Fitting a minibinder to archaeal ribonuclease P protein component 4

A proline sits in an exposed loop in the middle of this site, its ring offering a small nonpolar surface between the target's helices and the edge of its β-sheet. The target is ribonuclease P protein component 4 from Archaea, and the binder is a 69-residue miniprotein. All structures and outcomes here come from computer prediction, and real binding may differ.

Target sequence: MNQRKKYAQRIARERIKILFSLAQERALEGDEELARRYVEHMVNLSKKYNVRIPRDMKRMYCKKCHTFLLPGKTAQVRLKKGKVVIKCLRCGAYKRYVYRK

Starting binder: SLHDKVIEAAMLFAFRNYDVPPSPENMAQFIKAAKEPMDRGENKPIRMRFRNKKGRWVEMTVEVDLDPD

Structure prediction before any mutation:
Amino acid sequence: MNQRKKYAQRIARERIKILFSLAQERALEGDEELARRYVEHMVNLSKKYNVRIPRDMKRMYCKKCHTFLLPGKTAQVRLKKGKVVIKCLRCGAYKRYVYRK
Amino acid sequence: SLHDKVIEAAMLFAFRNYDVPPSPENMAQFIKAAKEPMDRGENKPIRMRFRNKKGRWVEMTVEVDLDPD
């Protein structure tokens, strides 16, 4: 029981990585809607299996509408003193994070 | 300086989030597109074009806002 759940979570994490890579590739090719659908699938896997999406991946898509964020195309990225401000140009949602290593 | 810190943040944002290696080509593009204009006192959107690990060109525009508001 506990072993089977842990195994399913490992598979879900690997599939999330694959879906993120696919979303990025589709977005770079200009296919914003397919990229958004891949993001939705990875978010659904995260919810279904109770696994965390890494912060580095979470920065790359809009939490509200799941648009994959490309600076200057689907997102406005502004660099300020010690922080990054990202606005999704599809739904207007903002995210901010402090620049740290 | 403050300009150096912002330039470093833009570089790390691009390399870290878009799988853009810090190759000599990508570093030269960053210096030309961001560092040199900022050193001249220009404050306009930074348009950069990098080659990622898969050999695809990645285009991005990042704005710099040094105002404290």

That proline is target P71, and the binder's first helix initially covers it with F13 and Y18. The binder's second strand pairs with the target backbone at P71, V77 and L79. Each step makes substitutions in the binder's running best, beginning with this design.

Q: With L12→T, F13→Y and V58→L, is predicted binding better, worse or the same?

A: Worse, with no reliable placement of the binder. F13 originally lies against target P71, V77, V84 and Y97, a largely nonpolar patch where a hydroxyl may be unwelcome. But L12 and V58 also make contacts, at target Y99 and L28, so the cause is unresolved.

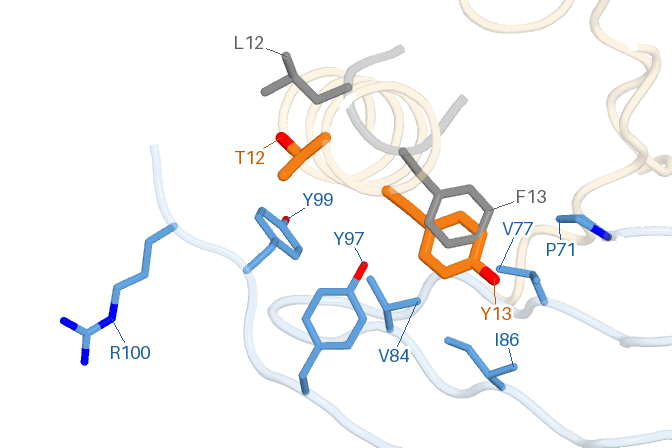
F13→Y and L12→T near target P71, V77 and Y99, with old side chains gray, new ones orange and target residues blue. Each close-up shows one of several predicted models, with close polar atoms joined by dashes; only those that persist from model to model count as bonds in the text.

Q: Is K54→E predicted to enhance affinity, reduce it or leave it alone?

A: To reduce it sharply. K54, in a binder loop, forms a salt bridge with target E25. Glutamate probably turns attraction into repulsion, and no trustworthy complex emerges.

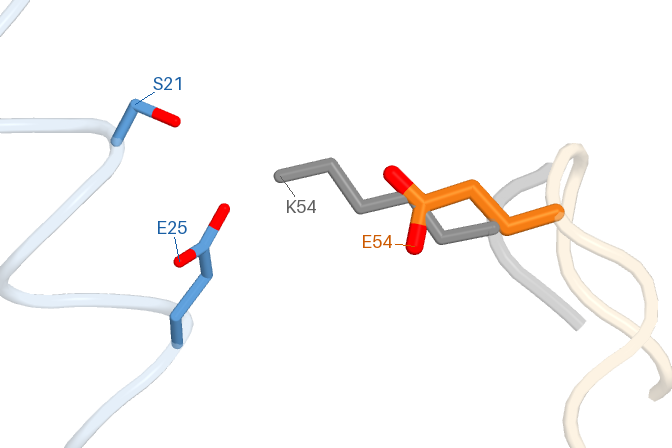
K54→E beside target S21 and E25.

Q: What is the modelled binding consequence of K5→L, S23→T and R56→K?

A: Negligible. Positions 5 and 23 make no lasting contact before or after. On the second strand, lysine 56 gives up arginine's contact with target L28 but keeps the salt bridge to E29.

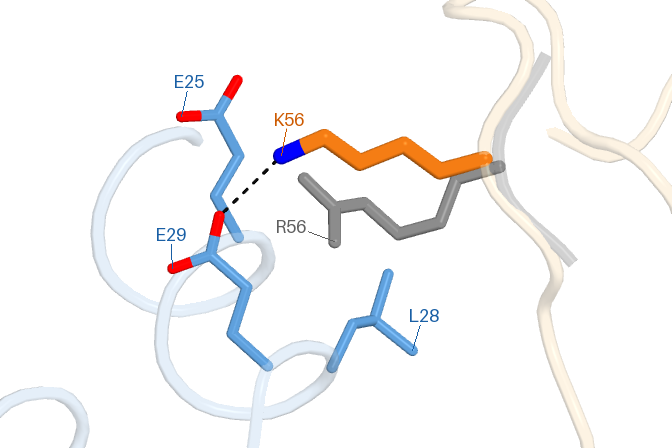
R56→K near target E25, L28 and E29.

Q: How is predicted binding affected by V6→F, N52→M and E63→Q?

A: Negatively, and the placement becomes uncertain. V6 only grazes target L79, N52 has no steady partner, and E63 hydrogen-bonds to target Q76 beside R78. Added bulk or lost negative charge could be responsible.

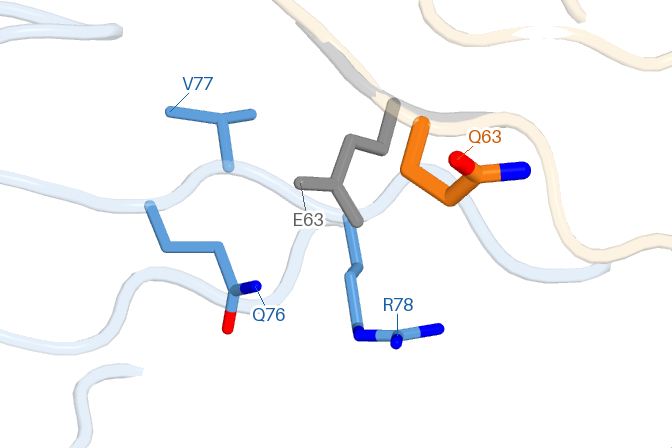
E63→Q near target Q76, V77 and R78.

Q: Do L2→F, E8→H and L12→M compromise modelled recognition of the target?

A: No, it is about the same. Phenylalanine meets target K81 as leucine does, histidine replaces a salt bridge to K101 with simple packing, and methionine leaves Y99. These first-helix positions seem forgiving.

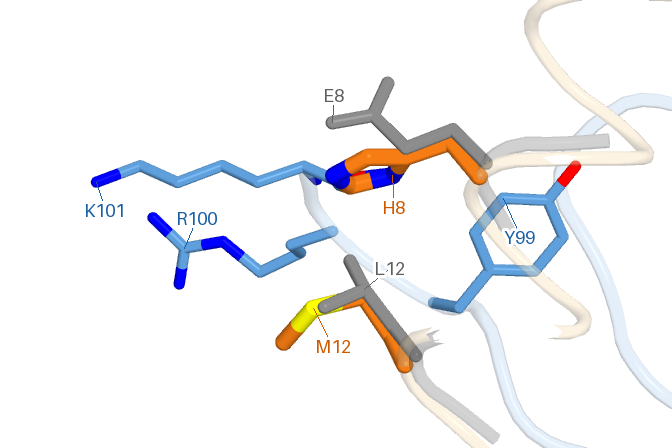
E8→H and L12→M near target Y99 and K101.

Q: Can S1→D, L12→Q and N52→D out-bind the running best in the prediction?

A: No, they roughly tie. D1 has no steady partner, D52 brushes target L28, and Q12 only skims target residues 99 to 101. Binder F13 also loses target Y97. Position 12 apparently needn't be hydrophobic.

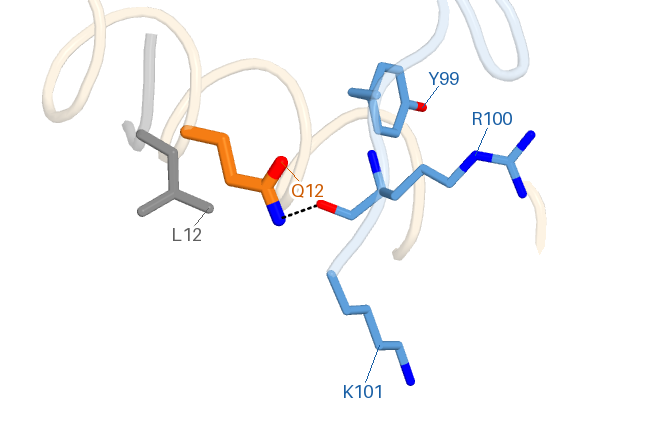
L12→Q near target Y99, R100 and K101.

Q: Is the R16→E, E63→D and D65→E variant expected to bind better, worse or the same?

A: Worse, with no dependable placement. R16 starts out hydrogen-bonded to the backbone of target R100, and D65 forms salt bridges with target R78 and K80. The swaps at 63 and 65 preserve charge but alter reach, which may matter, as may the charge reversal at 16.

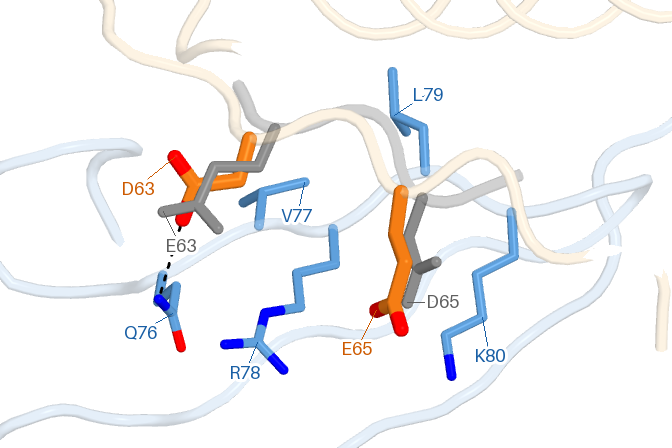
E63→D and D65→E along target Q76 to K80.

Q: Are L12→K, K54→E and L66→I affinity-enhancing, affinity-reducing or neutral in the model?

A: Strongly affinity-reducing, with no reliable complex. L12 rests on target Y99 and L66 grazes K81, but the likely cause is the charge reversal opposite target E25, which is already damaging alone.

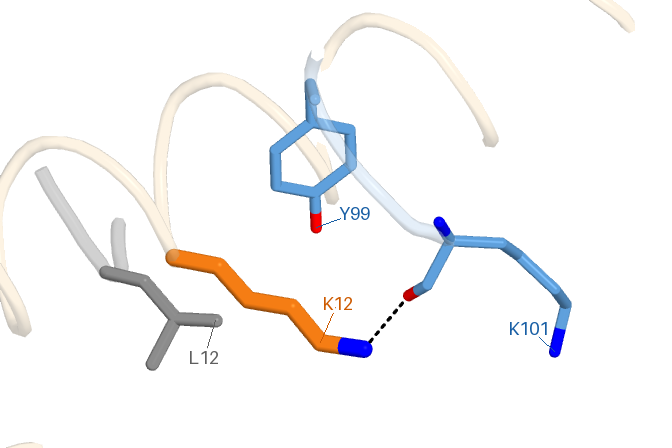
L12→K near target Y99 and K101.

Q: What verdict describes predicted binding after A10→M, Y18→A and N52→M?

A: Decline. Alanine removes the ring that covers target M60 and P71 and the hydrogen bond to the L69 backbone, while methionine 10 might crowd target L79. With the placement uncertain and N52 changing too, these remain guesses.

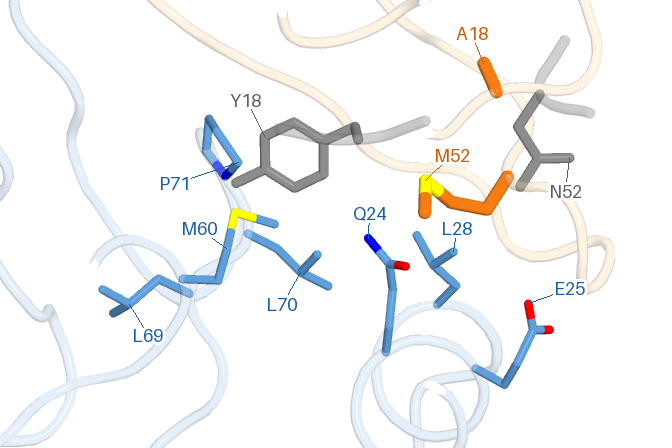
Y18→A and N52→M, laid onto the earlier design's pose, near target L28, M60 and P71.

Q: How does modelled binding respond to Y18→Q?

A: Very positively, and this becomes the running best. Tyrosine lies on target M60 and P71, whereas glutamine meets L28, L70 and P71 as the binder shifts. Binder L2 gains target G82, Y99 and R100, while F13 loses V84 and Y97. The gain may owe more to this repositioning than to glutamine itself.

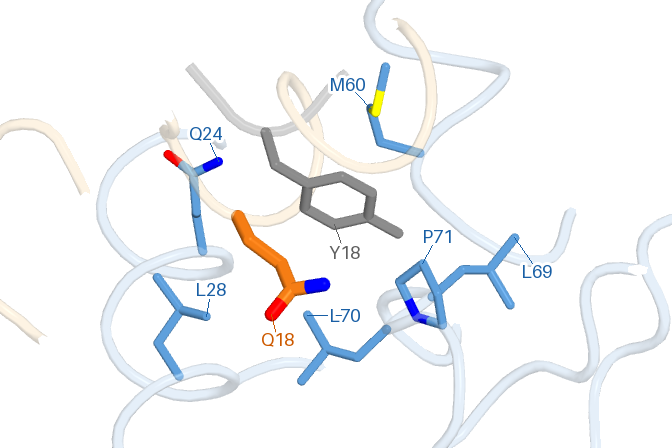
Y18→Q among target L28, M60, L70 and P71.

Q: Does R56→K compromise predicted recognition?

A: No, it is essentially unaffected. Arginine's contact with target L28 and salt bridge to E29 give way to a hydrogen bond with the L28 backbone.

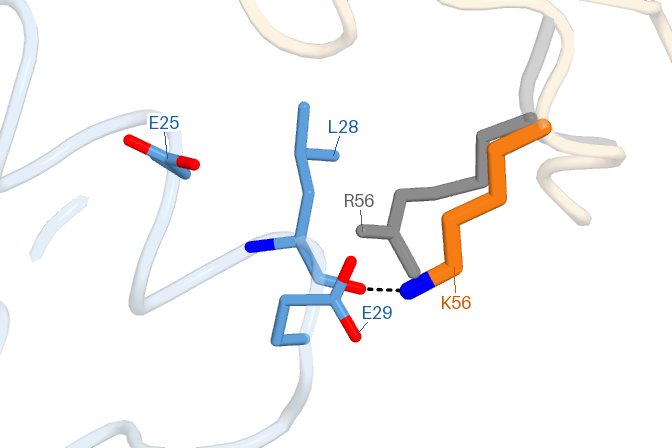
R56→K beside target L28 and E29.

Q: Are L2→E, V6→Y and D65→Y expected to out-bind the running best?

A: No, they fall far short. Position 2 loses its contacts, and position 6 loses target L79. Tyrosine 65 keeps the backbone pairing but cannot form aspartate's salt bridges to target R78 and K80, and binder D69 loses its bridge to K80 too. Binder E63 gains one to R78, but weaker charge pairing overall plausibly contributes.

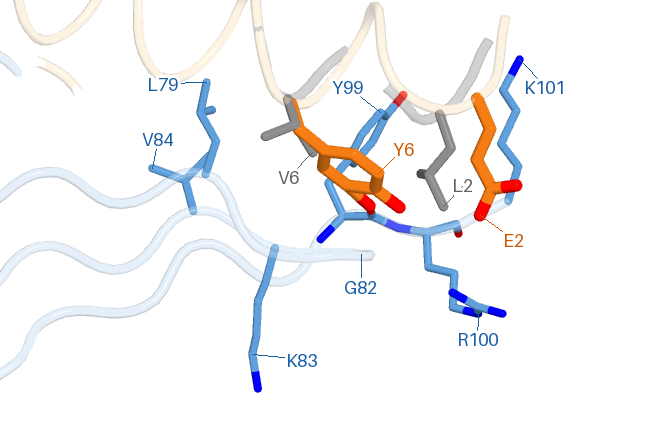
V6→Y and L2→E near target L79, G82 and Y99.

Q: Do L2→Q, I7→V and Q18→K make predicted binding better, worse or the same?

A: Worse. Q2 keeps target G82 and hydrogen-bonds to the Y99 backbone, while position 7 still grazes L79. K18 holds target L28 and L70 but loses P71, and its charge may suit this nonpolar patch poorly.

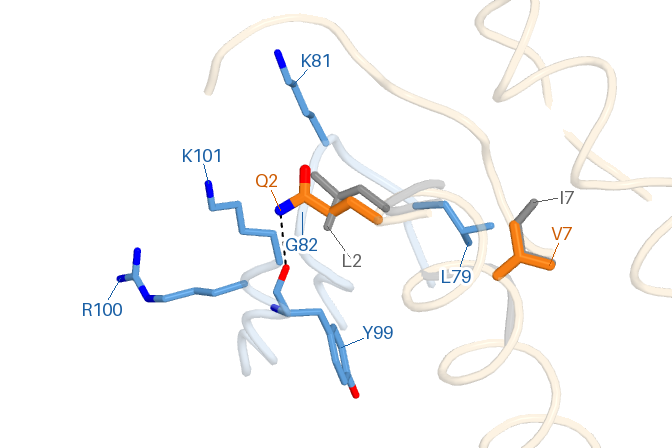
L2→Q and I7→V near target L79, G82 and Y99.

Q: Does the model class R56→N as affinity-enhancing, affinity-reducing or neutral?

A: About neutral. The shorter, uncharged asparagine keeps neither target L28 nor E29, suggesting that this salt bridge is dispensable.

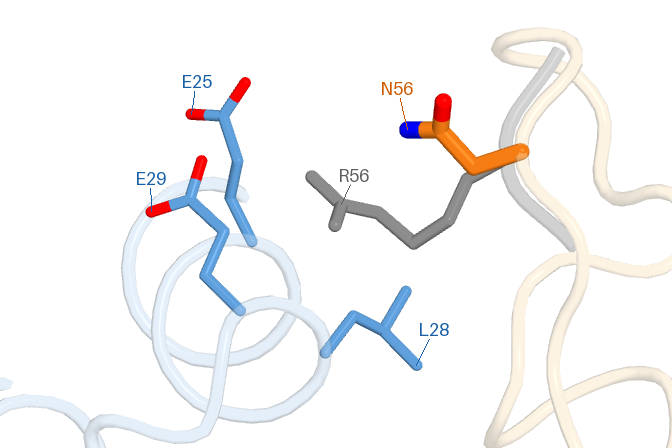
R56→N near target E25, L28 and E29.

Q: What is the expected effect of L2→S on binding?

A: Minimal. Leucine nestles against target G82, Y99, R100 and K101, while serine only brushes K101, and binder A10 loses target V84. Packing at the helix tip seems to add little.

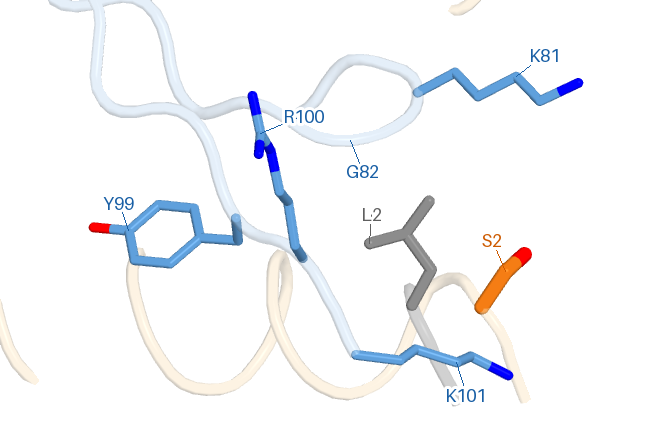
L2→S near target G82, Y99 and K101.

Q: How is computed binding affected by L2→Q?

A: It isn't, really. Glutamine again touches target G82 and hydrogen-bonds to the Y99 backbone. The earlier decline that includes it therefore probably involves I7→V or Q18→K.

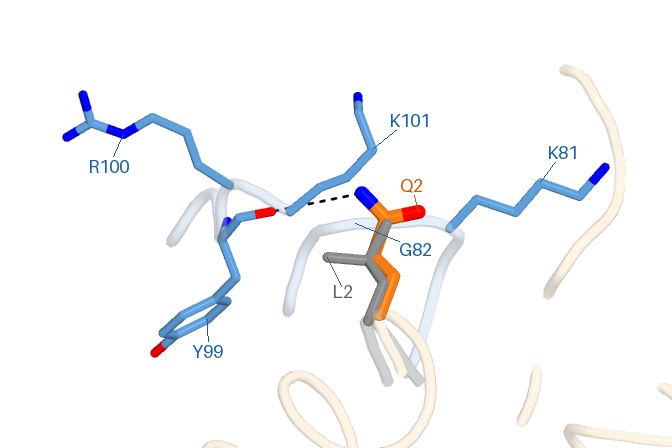
L2→Q beside target G82 and Y99.

Q: Do Q18→Y, R40→K and R56→K compromise predicted recognition?

A: No, it improves, and all three carry forward in a new running best. Tyrosine returns but keeps glutamine's partners, target L28, L70 and P71, and adds a hydrogen bond to the P71 backbone. Neither lysine makes a lasting contact. Tyrosine is a plausible contributor, though its effect here is not isolated.

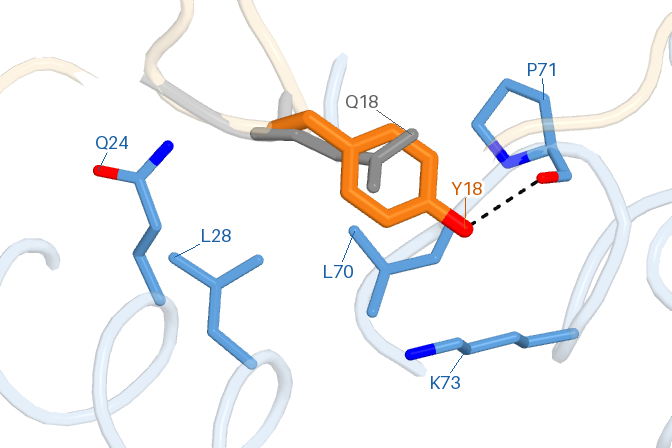
Q18→Y among target L28, L70 and P71.

Q: Can L2→D, N17→S and T61→S out-bind the running best in the model?

A: No, it is about a tie. D2 sheds most of leucine's contacts. S17 loses target M60 but keeps hydrogen bonds with Q24 and L69. S61 still pairs with target P71 and G72, as these bonds use the backbone.

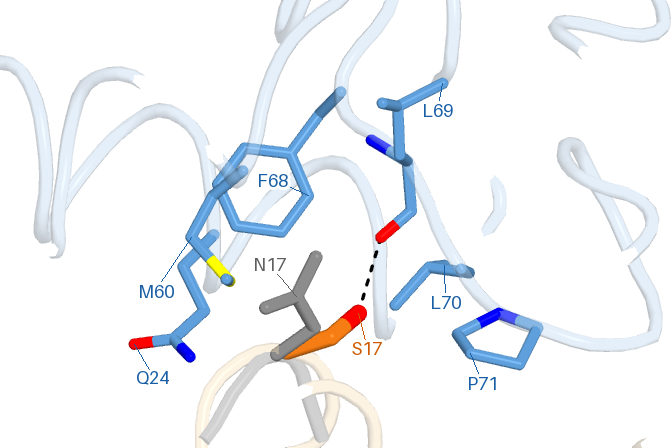
N17→S near target Q24, M60 and L69.

Q: With A10→Q, M60→Q and D69→E, is expected binding better, worse or the same?

A: Much worse. A10 fits against target L79 and V84; the larger, polar glutamine trades that packing for a hydrogen bond to the V77 backbone. E69 loses aspartate's salt bridges to target K80 and K83, and binder position 60 loses its light touch on P71. The losses at 10 and 69 are both plausible causes.

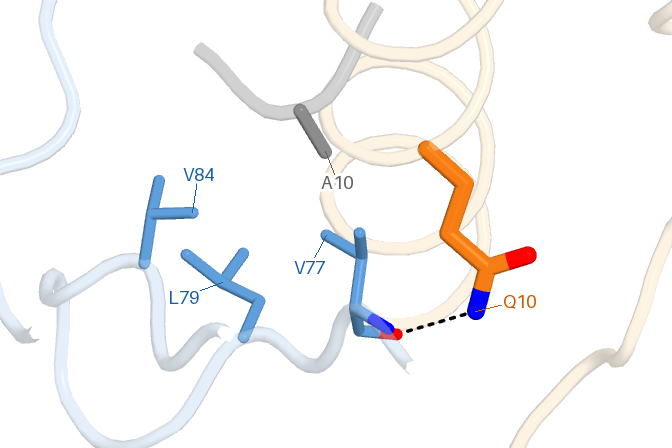
A10→Q beside target V77, L79 and V84.

The overall best comes from the Q18→Y, R40→K and R56→K step, and is predicted to bind far better than the start, with a confidently modelled interface.

Final binder: SLHDKVIEAAMLFAFRNYDVPPSPENMAQFIKAAKEPMDKGENKPIRMRFRNKKGKWVEMTVEVDLDPD

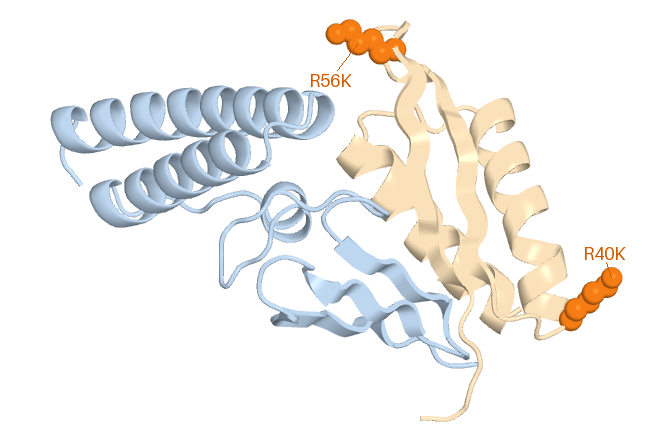
The final complex, with the target pale blue, the binder pale orange and side chains that differ from the start as orange spheres.

Because position 18 returns to tyrosine, only R40→K and R56→K separate this design from the start. Neither holds the target, so their contacts don't explain the gain, which may reflect a different modelled placement and deserves caution.

For this target, the predictions favor a positive charge at binder position 54, opposite target E25; reversing it is the clearest thing to avoid. They favor a nonpolar center, with binder F13 on target L69, P71, V77 and I86, small V6 and A10 against L79, and tyrosine or glutamine at 18 over target L28, L70 and P71. Binder residues 61 to 65 pair with the target backbone, while aspartates at 65 and 69 meet target R78, K80 and K83. Bulk at 6 or 10, alanine or lysine at 18, and replacement of those aspartates all accompany weaker predicted binding, though only in combination with other changes. Binder positions 2 and 56, and 12 in the starting placement, leave the most room for variation.